# Side-chain swaps in a nanobody against a DUF2793 protein

The target is a bacterial DUF2793 domain-containing protein: MVTRIPNAAALARCNAQVDRLDAGTGPGYIELRSGTQPAFGDAPATGMVLVTIPLQTPAFGDAVDQSPGARATLNGVPSANASAAGTAGWFRAYDGDANPVQDGAISVAGGGGEMEIDNLAISANALVTITSWNVDELESA

The starting nanobody, numbered sequentially along its chain, was: EVQLVESGGGVVQPGGSLRLSCVASRISLGGYLIAWYRQTPGNQRDWLATIFSYDLPSYADSVKGRFTVSRDNAKNTVYLQMNSLRPEDTALYYCRDLRYDYWGQGTLVTVSS

Predicted structure:
């Protein structure tokens, strides 16, 4: 059995997910971390924080039809200097009140991660740039 | 238990400046996310600024250009430098540790002629 939803529902789901980043009293942000992504979003974060990157407000553009499905795209090119050296393995994004919103994998461009950055090998004080982060909701026609 | 203590509030004339301090006990502020808020009677606390890792700041539009947040790790202190103060900046000012959700008790700033 496969759940299917129409375009309007996919757009609404996609917006609901990314709009949670803007729910806090200030801007949302991302922690890029070493180590392995936890099995669940409610699990304690693992690894070391390598860099914390503030997001714009709003963090994402409105979802658009990405037949099949819906896609929201990160606004701007968020960047920040790393506070620790390490290999970026995963990320947790938070709203402005530090409530977790979404976890995912990190890769360089073309590497298949939900979030792409310019270089996985992070040196302390290095500028780290999110080159891509799109959030997709499947449309089951 | 973590305690945050704000200080540096007082009475100042319009156009004046004040520097608020947020000092923590029992944790280092160097790696943590500290945010500043203010509150007038009968209203919710308004977010003003956050200082992120590596001293990267973010500001609300209402204070951008007038307020500056900074950190001094040697003193375990986060500062809010407030310039060009206006009567509408009169409020109780709080610092908050976002990760632990601790709040200070606040420091009063009064801007009046």
């Amino acid at each position: 059995m496969v759940t299917r939803i129409p375009n309007a529902a996919a757009l609404a789901r996609c917006n609901a997910q990314v709009d949670r980043l803007d729910a806090g009293t200030g801007p949302g942000y991302i922690e890029l971390r070493s180590g392995t992504q936890p099995a669940f979003g409610d699990a304690p974060a693992t690894g070391m924080v390598l860099v914390t990157i503030p997001l714009q407000t709003p963090a994402f553009g409105d979802a658009v039809d990405q037949s099949p499905g819906a896609r929201a795209t990160l606004n701007g090119v968020p960047s920040a200097n790393a506070s620790a050296a390490g290999t970026a393995g995963w990320f947790r994004a938070y709203d402005g009140d530090a409530n977790p919103v979404q976890d995912g994998a990190i890769s360089v461009a073309g590497g298949g991660g939900e979030m792409e950055i310019d270089n996985l090998a992070i040196s302390a004080n290095a500028l780290v740039t999110i080159t891509s982060w799109n959030v997709d909701e499947l449309e089951s026609a | 238990e973590v305690q945050l203590v704000e200080s540096g509030g007082g009475v100042v004339q319009p156009g004046g400046s004040l520097r608020l301090s947020c000092v923590a006990s029992r944790i280092s502020l160097g790696g943590y996310l500290i945010a500043w808020y203010r509150q007038t009677p009968g209203n919710q606390r308004d977010w003003l600024a956050t200082i992120f890792s590596y001293d990267l700041p973010s500001y609300a539009d209402s204070v951008k250009g007038r307020f500056t947040v900074s950190r001094d790790n040697a003193k375990n202190t986060v500062y809010l430098q407030m310039n060009s103060l206006r009567p509408e900046d009169t409020a109780l000012y709080y610092c908050r540790d976002l990760r632990y959700d601790y709040w200070g008790q606040g420091t009063l700033v009064t801007v009046s002629s």

Every structure and every effect on binding described here was predicted by computer, not measured.

## 1. G31F

The binder's G31, in CDR1, had no steady contact with the target. Swapping it for phenylalanine was predicted to stabilize the complex, and this became the best design so far. F31 made no steady contact either, so the interface did not explain the gain. Replacing a flexible glycine may have helped the loop hold its shape.

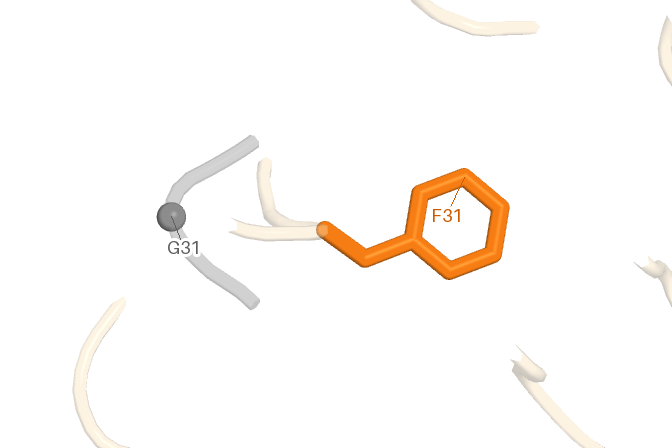
G31F with the old binder laid onto the new pose and no target residue near enough to draw; close-ups show old side chains in gray, new ones in orange and target residues in blue. Here and below, any dashes link polar atoms that lie close in one sampled model; the discussion ignores those that don't recur across predictions.

## 2. L56A

In CDR2, L56 rested against the target's P54. With alanine there, the prediction was a much less stable complex, and leucine stayed. No reliable binding pose emerged. In this background, the interface may have depended on leucine's larger nonpolar surface.

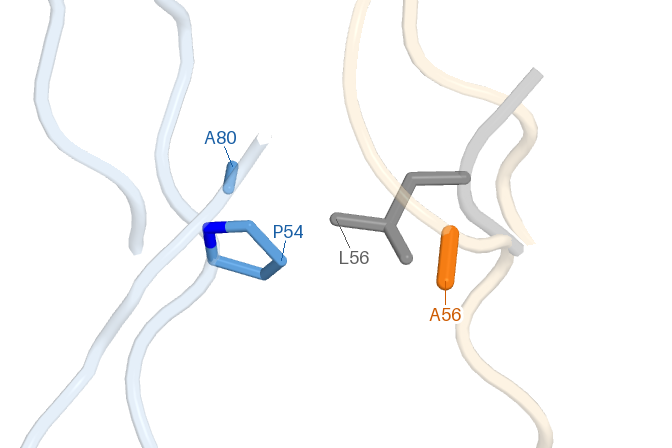
L56A laid onto the earlier pose, near target P54 and A80.

## 3. L29I, Y54V, D55N and Y100H

Of these binder residues, only Y54 in CDR2 steadily touched the target, lying against N81 and N125 and hydrogen-bonding to the latter. Together the swaps were predicted to stabilize the complex, and all four were carried forward.

V54 kept the contact with target N81 but gave up N125, while the other three remained uninvolved. Binder L33 now reached target T52, binder F52 reached P27, and binder S53 hydrogen-bonded to the backbone of target T52. Framework Y37 lost its packing against target T25. The binder may have settled more closely around target T52, though no single swap could be credited.

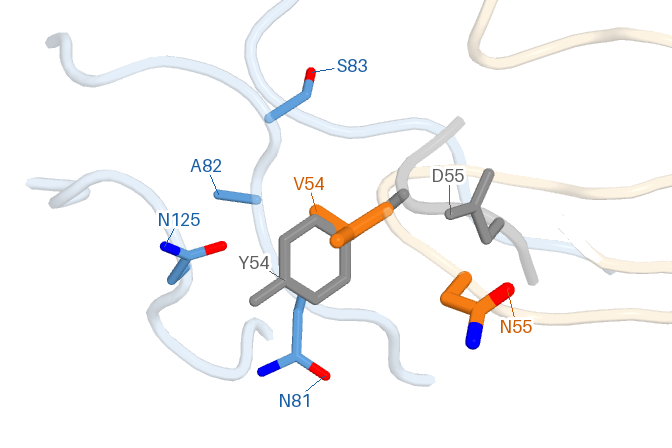
Y54V and D55N, near target N81, A82, S83 and N125.

## 4. I29L, Y32V, L33Y and L98P

In CDR1, I29 had no steady partner, Y32 touched target S83, and L33 lay against target Y29 and T52. L98, in CDR3, touched target D97. The four swaps were predicted to destabilize the complex severely and were discarded. No dependable pose was found. Tyrosine may have crowded binder position 33, or proline may have distorted CDR3.

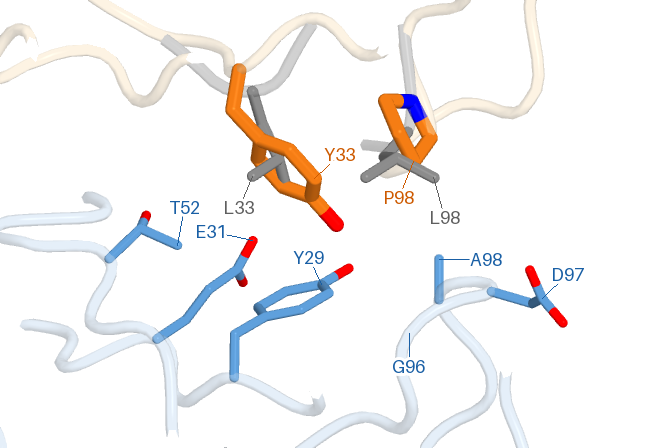
L33Y and L98P laid onto the earlier pose, near target Y29, T52 and D97.

## 5. Y32S, L33E, F52S and L98V

This design changed binder Y32, L33 and L98 again, along with F52 in CDR2, which covered target P27, Y29 and P54. A large predicted loss of stability ruled it out, and the pose became uncertain. Glutamate and serine probably made poor partners for the target's tyrosine and proline rings, although the four effects could not be separated.

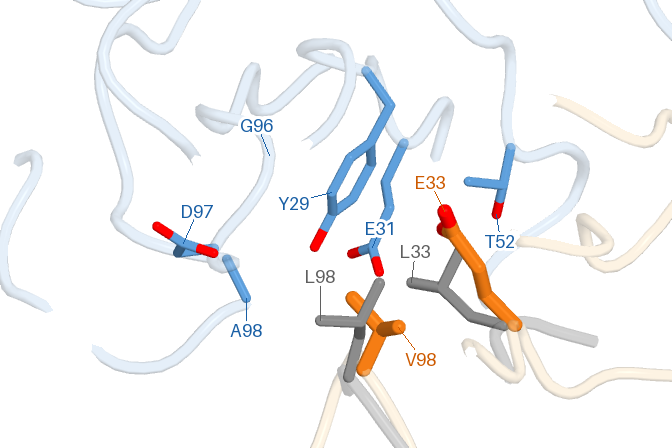
L33E and L98V laid onto the earlier pose, near target Y29, E31, T52 and D97.

## 6. L33V

The binder's L33 spanned target Y29 and T52. Shortening it to valine was predicted to destabilize the complex greatly, so the best design so far kept leucine. V33 held on to target T52, which binder F52 now also touched, but no longer reached Y29. Losing that aromatic partner was the likely cost.

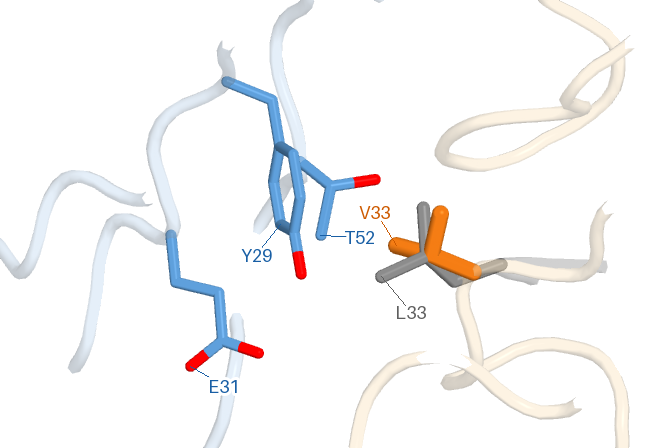
L33V, near target Y29, E31 and T52.

## 7. L98K

L98 in CDR3 leaned on the target's D97. Lysine in its place left the complex far less stable in the prediction and was not kept. With no trustworthy pose, no new salt bridge could be established. An aspartate neighbor need not call for a positive charge: binder R96 already paired with target D97, and a second cation may have competed with it.

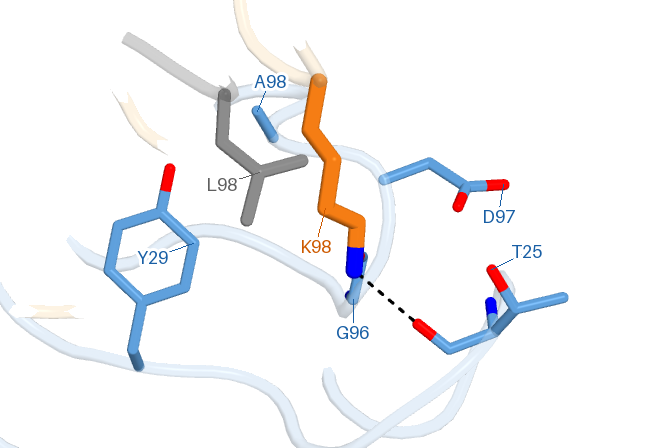
L98K, near target Y29, G96, D97 and A98.

## 8. F52I and R96I

The binder's F52 covered target P27, Y29 and P54, while R96 in CDR3 formed the salt bridge to target D97. The two isoleucines were predicted to destabilize the complex sharply and were dropped. The binder could not be placed reliably. Losing the flat aromatic face, the charge pair or both could have been responsible.

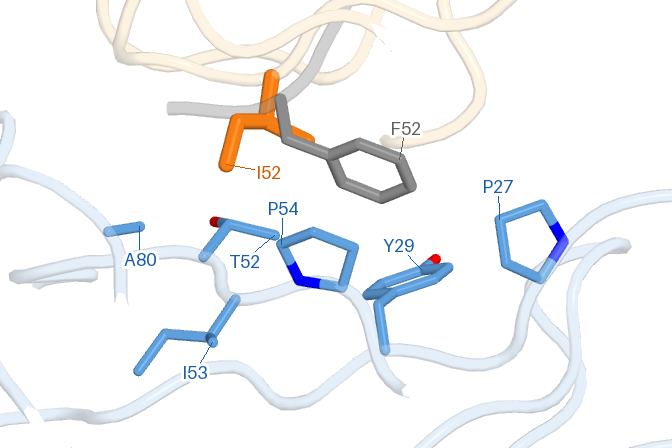
F52I laid onto the earlier pose, near target P27, Y29 and P54.

## 9. I29Q and R99F

Binder I29 had no steady contact. R99, in CDR3, formed a salt bridge with target E31 and a hydrogen bond to target T52, while lying near the like-charged target R33. Predicted stability fell steeply with this pair, and the best design so far stood. No convincing pose remained. Phenylalanine could replace neither of arginine's polar interactions, making it the likelier cause, though glutamine might also have disturbed CDR1.

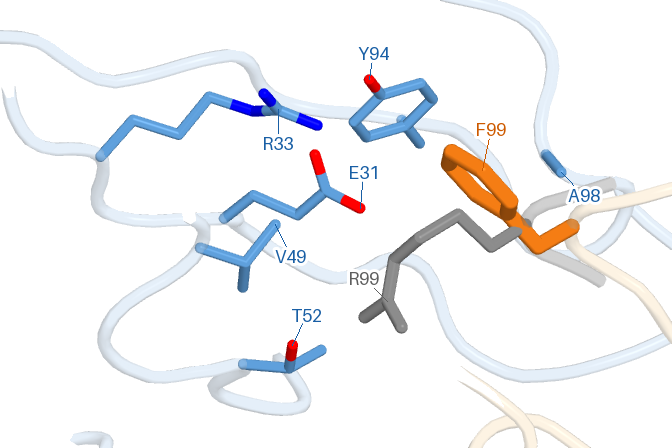
R99F, near target E31, R33 and T52.

## 10. L56A

The swap from design 2 was now made on design 3, where binder L56 touched target A80 as well as P54. This time it was predicted to stabilize the complex, giving a new best design so far.

A56 still touched target P54. Binder F52 and S53 now packed against target T52, although S53 lost its hydrogen bond to that residue's backbone, and binder Y37 regained target T25. The smaller side chain may have let the altered CDR2 sit closer. The opposite outcomes of one swap showed how much the surrounding sequence mattered.

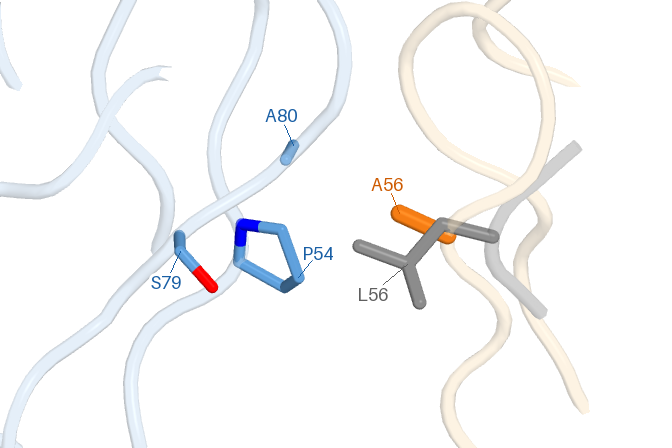
L56A, near target P54, S79 and A80.

## 11. Y32R, F52W, S53I and L98V

Binder Y32 now had no steady partner, and L98 only grazed target G96 and A98. Binder F52 contacted target P27, Y29, T52 and P54, while S53 touched target T52 and hydrogen-bonded to the backbone of N81. The combination was predicted to be strongly destabilizing and was set aside. It yielded no clear pose. Two larger side chains may have overfilled a snug part of the CDR2 interface.

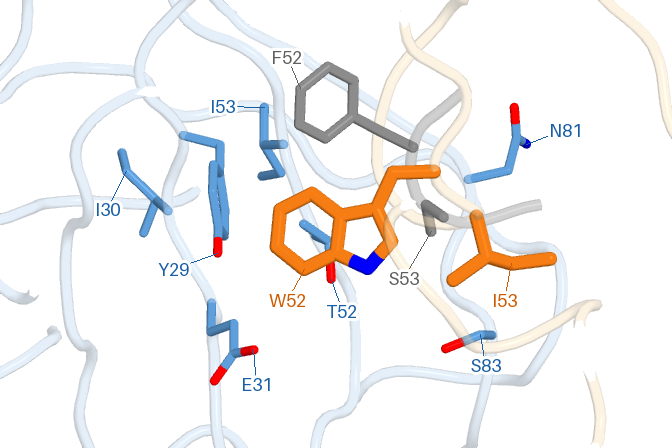
F52W and S53I laid onto the earlier pose, near target Y29, T52, N81 and S83.

## 12. S53G

This design changed only the binder's S53, which touched target T52 and the backbone of N81. Glycine was predicted to destabilize the complex badly, and serine was retained. The pose was no longer well defined. Removing the hydroxyl probably cost the hydrogen bond, and glycine may also have loosened CDR2.

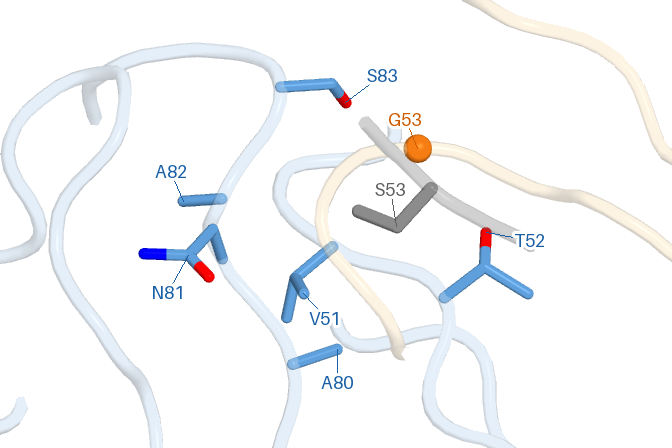
S53G laid onto the earlier pose, near target T52, N81 and S83.

## 13. Y32S and S53H

Binder Y32 had no steady contact, whereas S53 linked target T52 and N81. Here the prediction was a far less stable complex, so neither swap survived.

S32 made no steady contact. H53 packed against target T52 and S83 but lacked the hydrogen bond to N81, and binder A56 came away from target P54. The ring may have pushed CDR2 outward, although a contribution from Y32S could not be excluded.

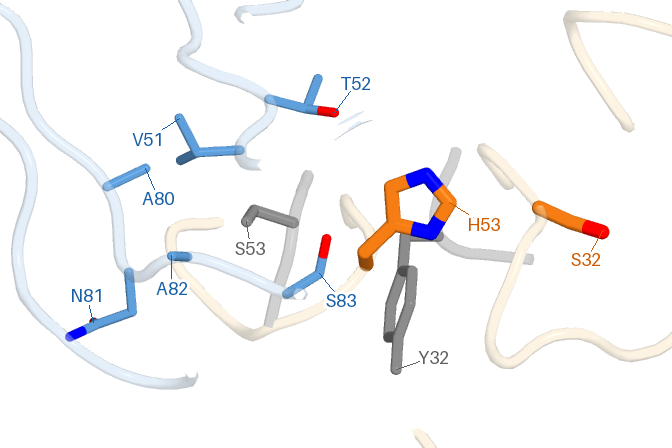
S53H and Y32S, near target T52, N81 and S83.

## 14. L98F

The binder's L98 merely brushed target G96 and A98. Phenylalanine there was predicted to destabilize the complex heavily and was rejected. No credible pose resulted, and such light contacts hardly explained the loss. Since lysine had also fared poorly, leucine's size and shape may have mattered for positioning CDR3.

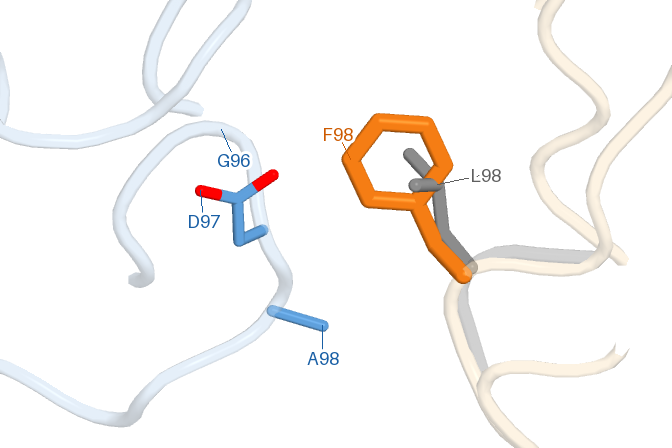
L98F laid onto the earlier pose, near target G96, D97 and A98.

## 15. A56I, R96G, L98W and R99L

Binder A56 touched target P54, and L98 skimmed target G96 and A98. Binder R96 and R99 paired with target D97 and E31, respectively. These swaps brought a large predicted destabilization and went no further. The binder's placement became unreliable. Removing both salt bridges was a plausible cause, as was the added bulk at binder positions 56 and 98.

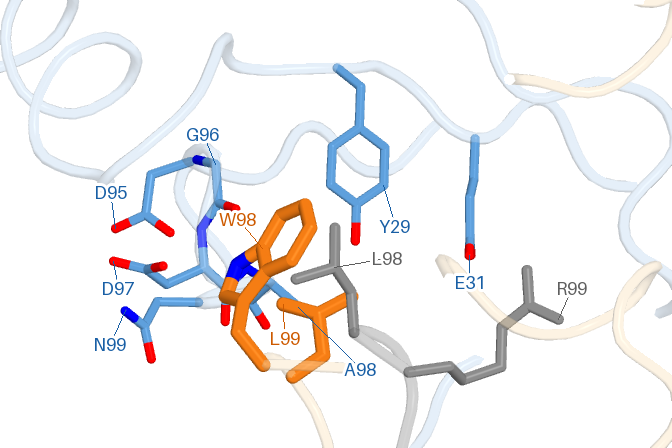
L98W and R99L laid onto the earlier pose, near target E31, G96, D97 and A98.

## 16. L33F, F52D, S58D and R99E

Binder L33 and F52 shared the target patch around Y29 and T52. S58, by CDR2, lightly touched target P27 and P54, and R99 paired with target E31. The design was predicted to destabilize the complex drastically and was abandoned. No firm pose appeared. Aspartates beside nonpolar rings and a glutamate facing target E31 were likely liabilities, but none was tested alone.

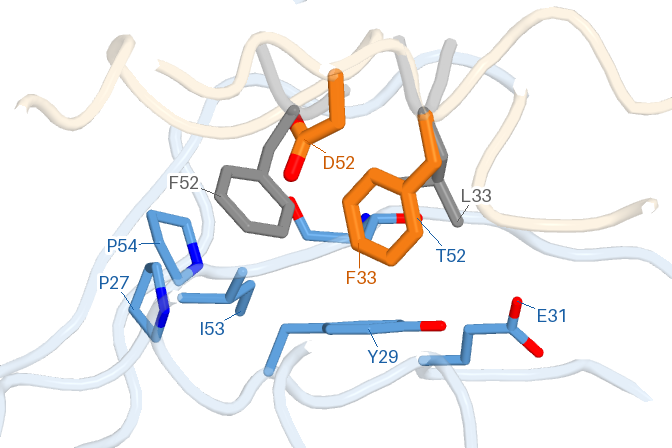
L33F and F52D laid onto the earlier pose, near target P27, Y29, T52 and P54.

## 17. R99N

The binder's R99 formed a salt bridge with target E31. Asparagine alone at this position was predicted to make the complex much less stable, so arginine remained. Again the pose was unresolved. Asparagine is polar but short and neutral, which suggested that this site needed arginine's reach, its charge or both.

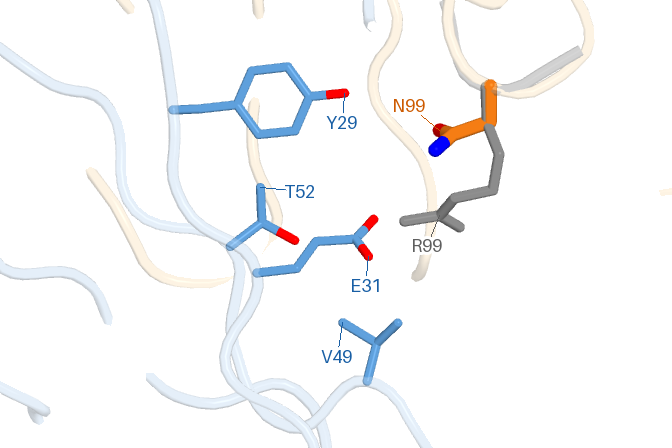
R99N laid onto the earlier pose, near target Y29, E31 and T52.

## 18. Y32D and L33V

In CDR1, Y32 had no steady partner and L33 lay against target Y29 and T52. The pair was predicted to stabilize the complex, and both swaps were kept.

D32 made no steady contact, but V33 touched both target Y29 and T52, unlike in design 6. Binder F31 gained a contact with target S83, while R99 sat near the like-charged target R33. Y32D or the inherited L56A may have shifted the binder enough for valine to reach target Y29.

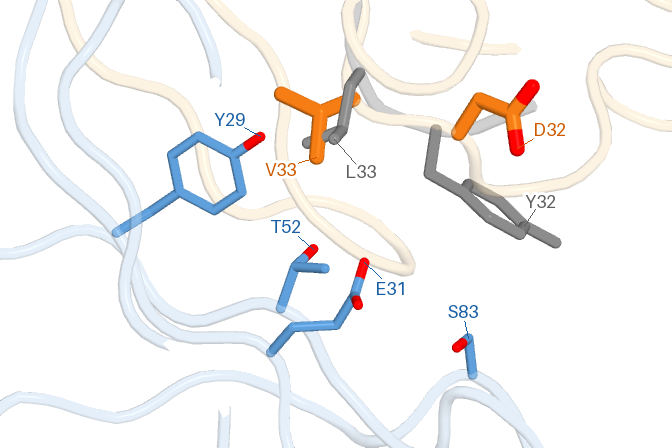
L33V and Y32D, near target Y29, T52 and S83.

## What the predictions favor

Design 18 was the best overall, carrying L29I, G31F, Y32D, L33V, Y54V, D55N, L56A and Y100H. It had a well-defined modelled interface and was predicted to form a far more stable complex than the starting nanobody.

Its sequence was: EVQLVESGGGVVQPGGSLRLSCVASRISIGFDVIAWYRQTPGNQRDWLATIFSVNAPSYADSVKGRFTVSRDNAKNTVYLQMNSLRPEDTALYYCRDLRHDYWGQGTLVTVSS

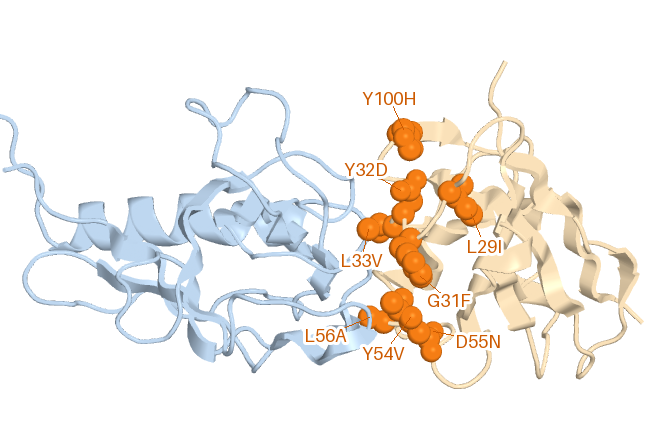
The final complex, with the target in pale blue, the binder in pale orange and side chains that differ from the start as orange spheres.

The predictions favor nonpolar cover for the target's P27, Y29, T52 and P54. That came from phenylalanine at binder position 52 and from leucine or valine at 33, provided it reached target Y29. Framework W47, never varied, covered target T25 through P27. Every design that replaced binder F52 fared poorly, although each also carried other swaps.

Elsewhere in CDR2, they favor small side chains: serine at 53 to hydrogen-bond with the backbone of target N81, valine at 54 against target N81 and S83, and alanine at 56 against target P54. Alanine helped only after the swaps of design 3. In CDR1, binder F31 added a contact with target S83.

In CDR3, they favor arginine at 96 paired with target D97, leucine at 98 beside target D97 and A98, and arginine at 99. The last was the least understood, since its salt bridge to target E31 was not among the final contacts.

The predictions argue against charges on the nonpolar patch, glycine or bulk at binder position 53, replacing L98, and removing either CDR3 arginine. They also caution against assuming that a swap will behave the same way once the sequence around it has changed.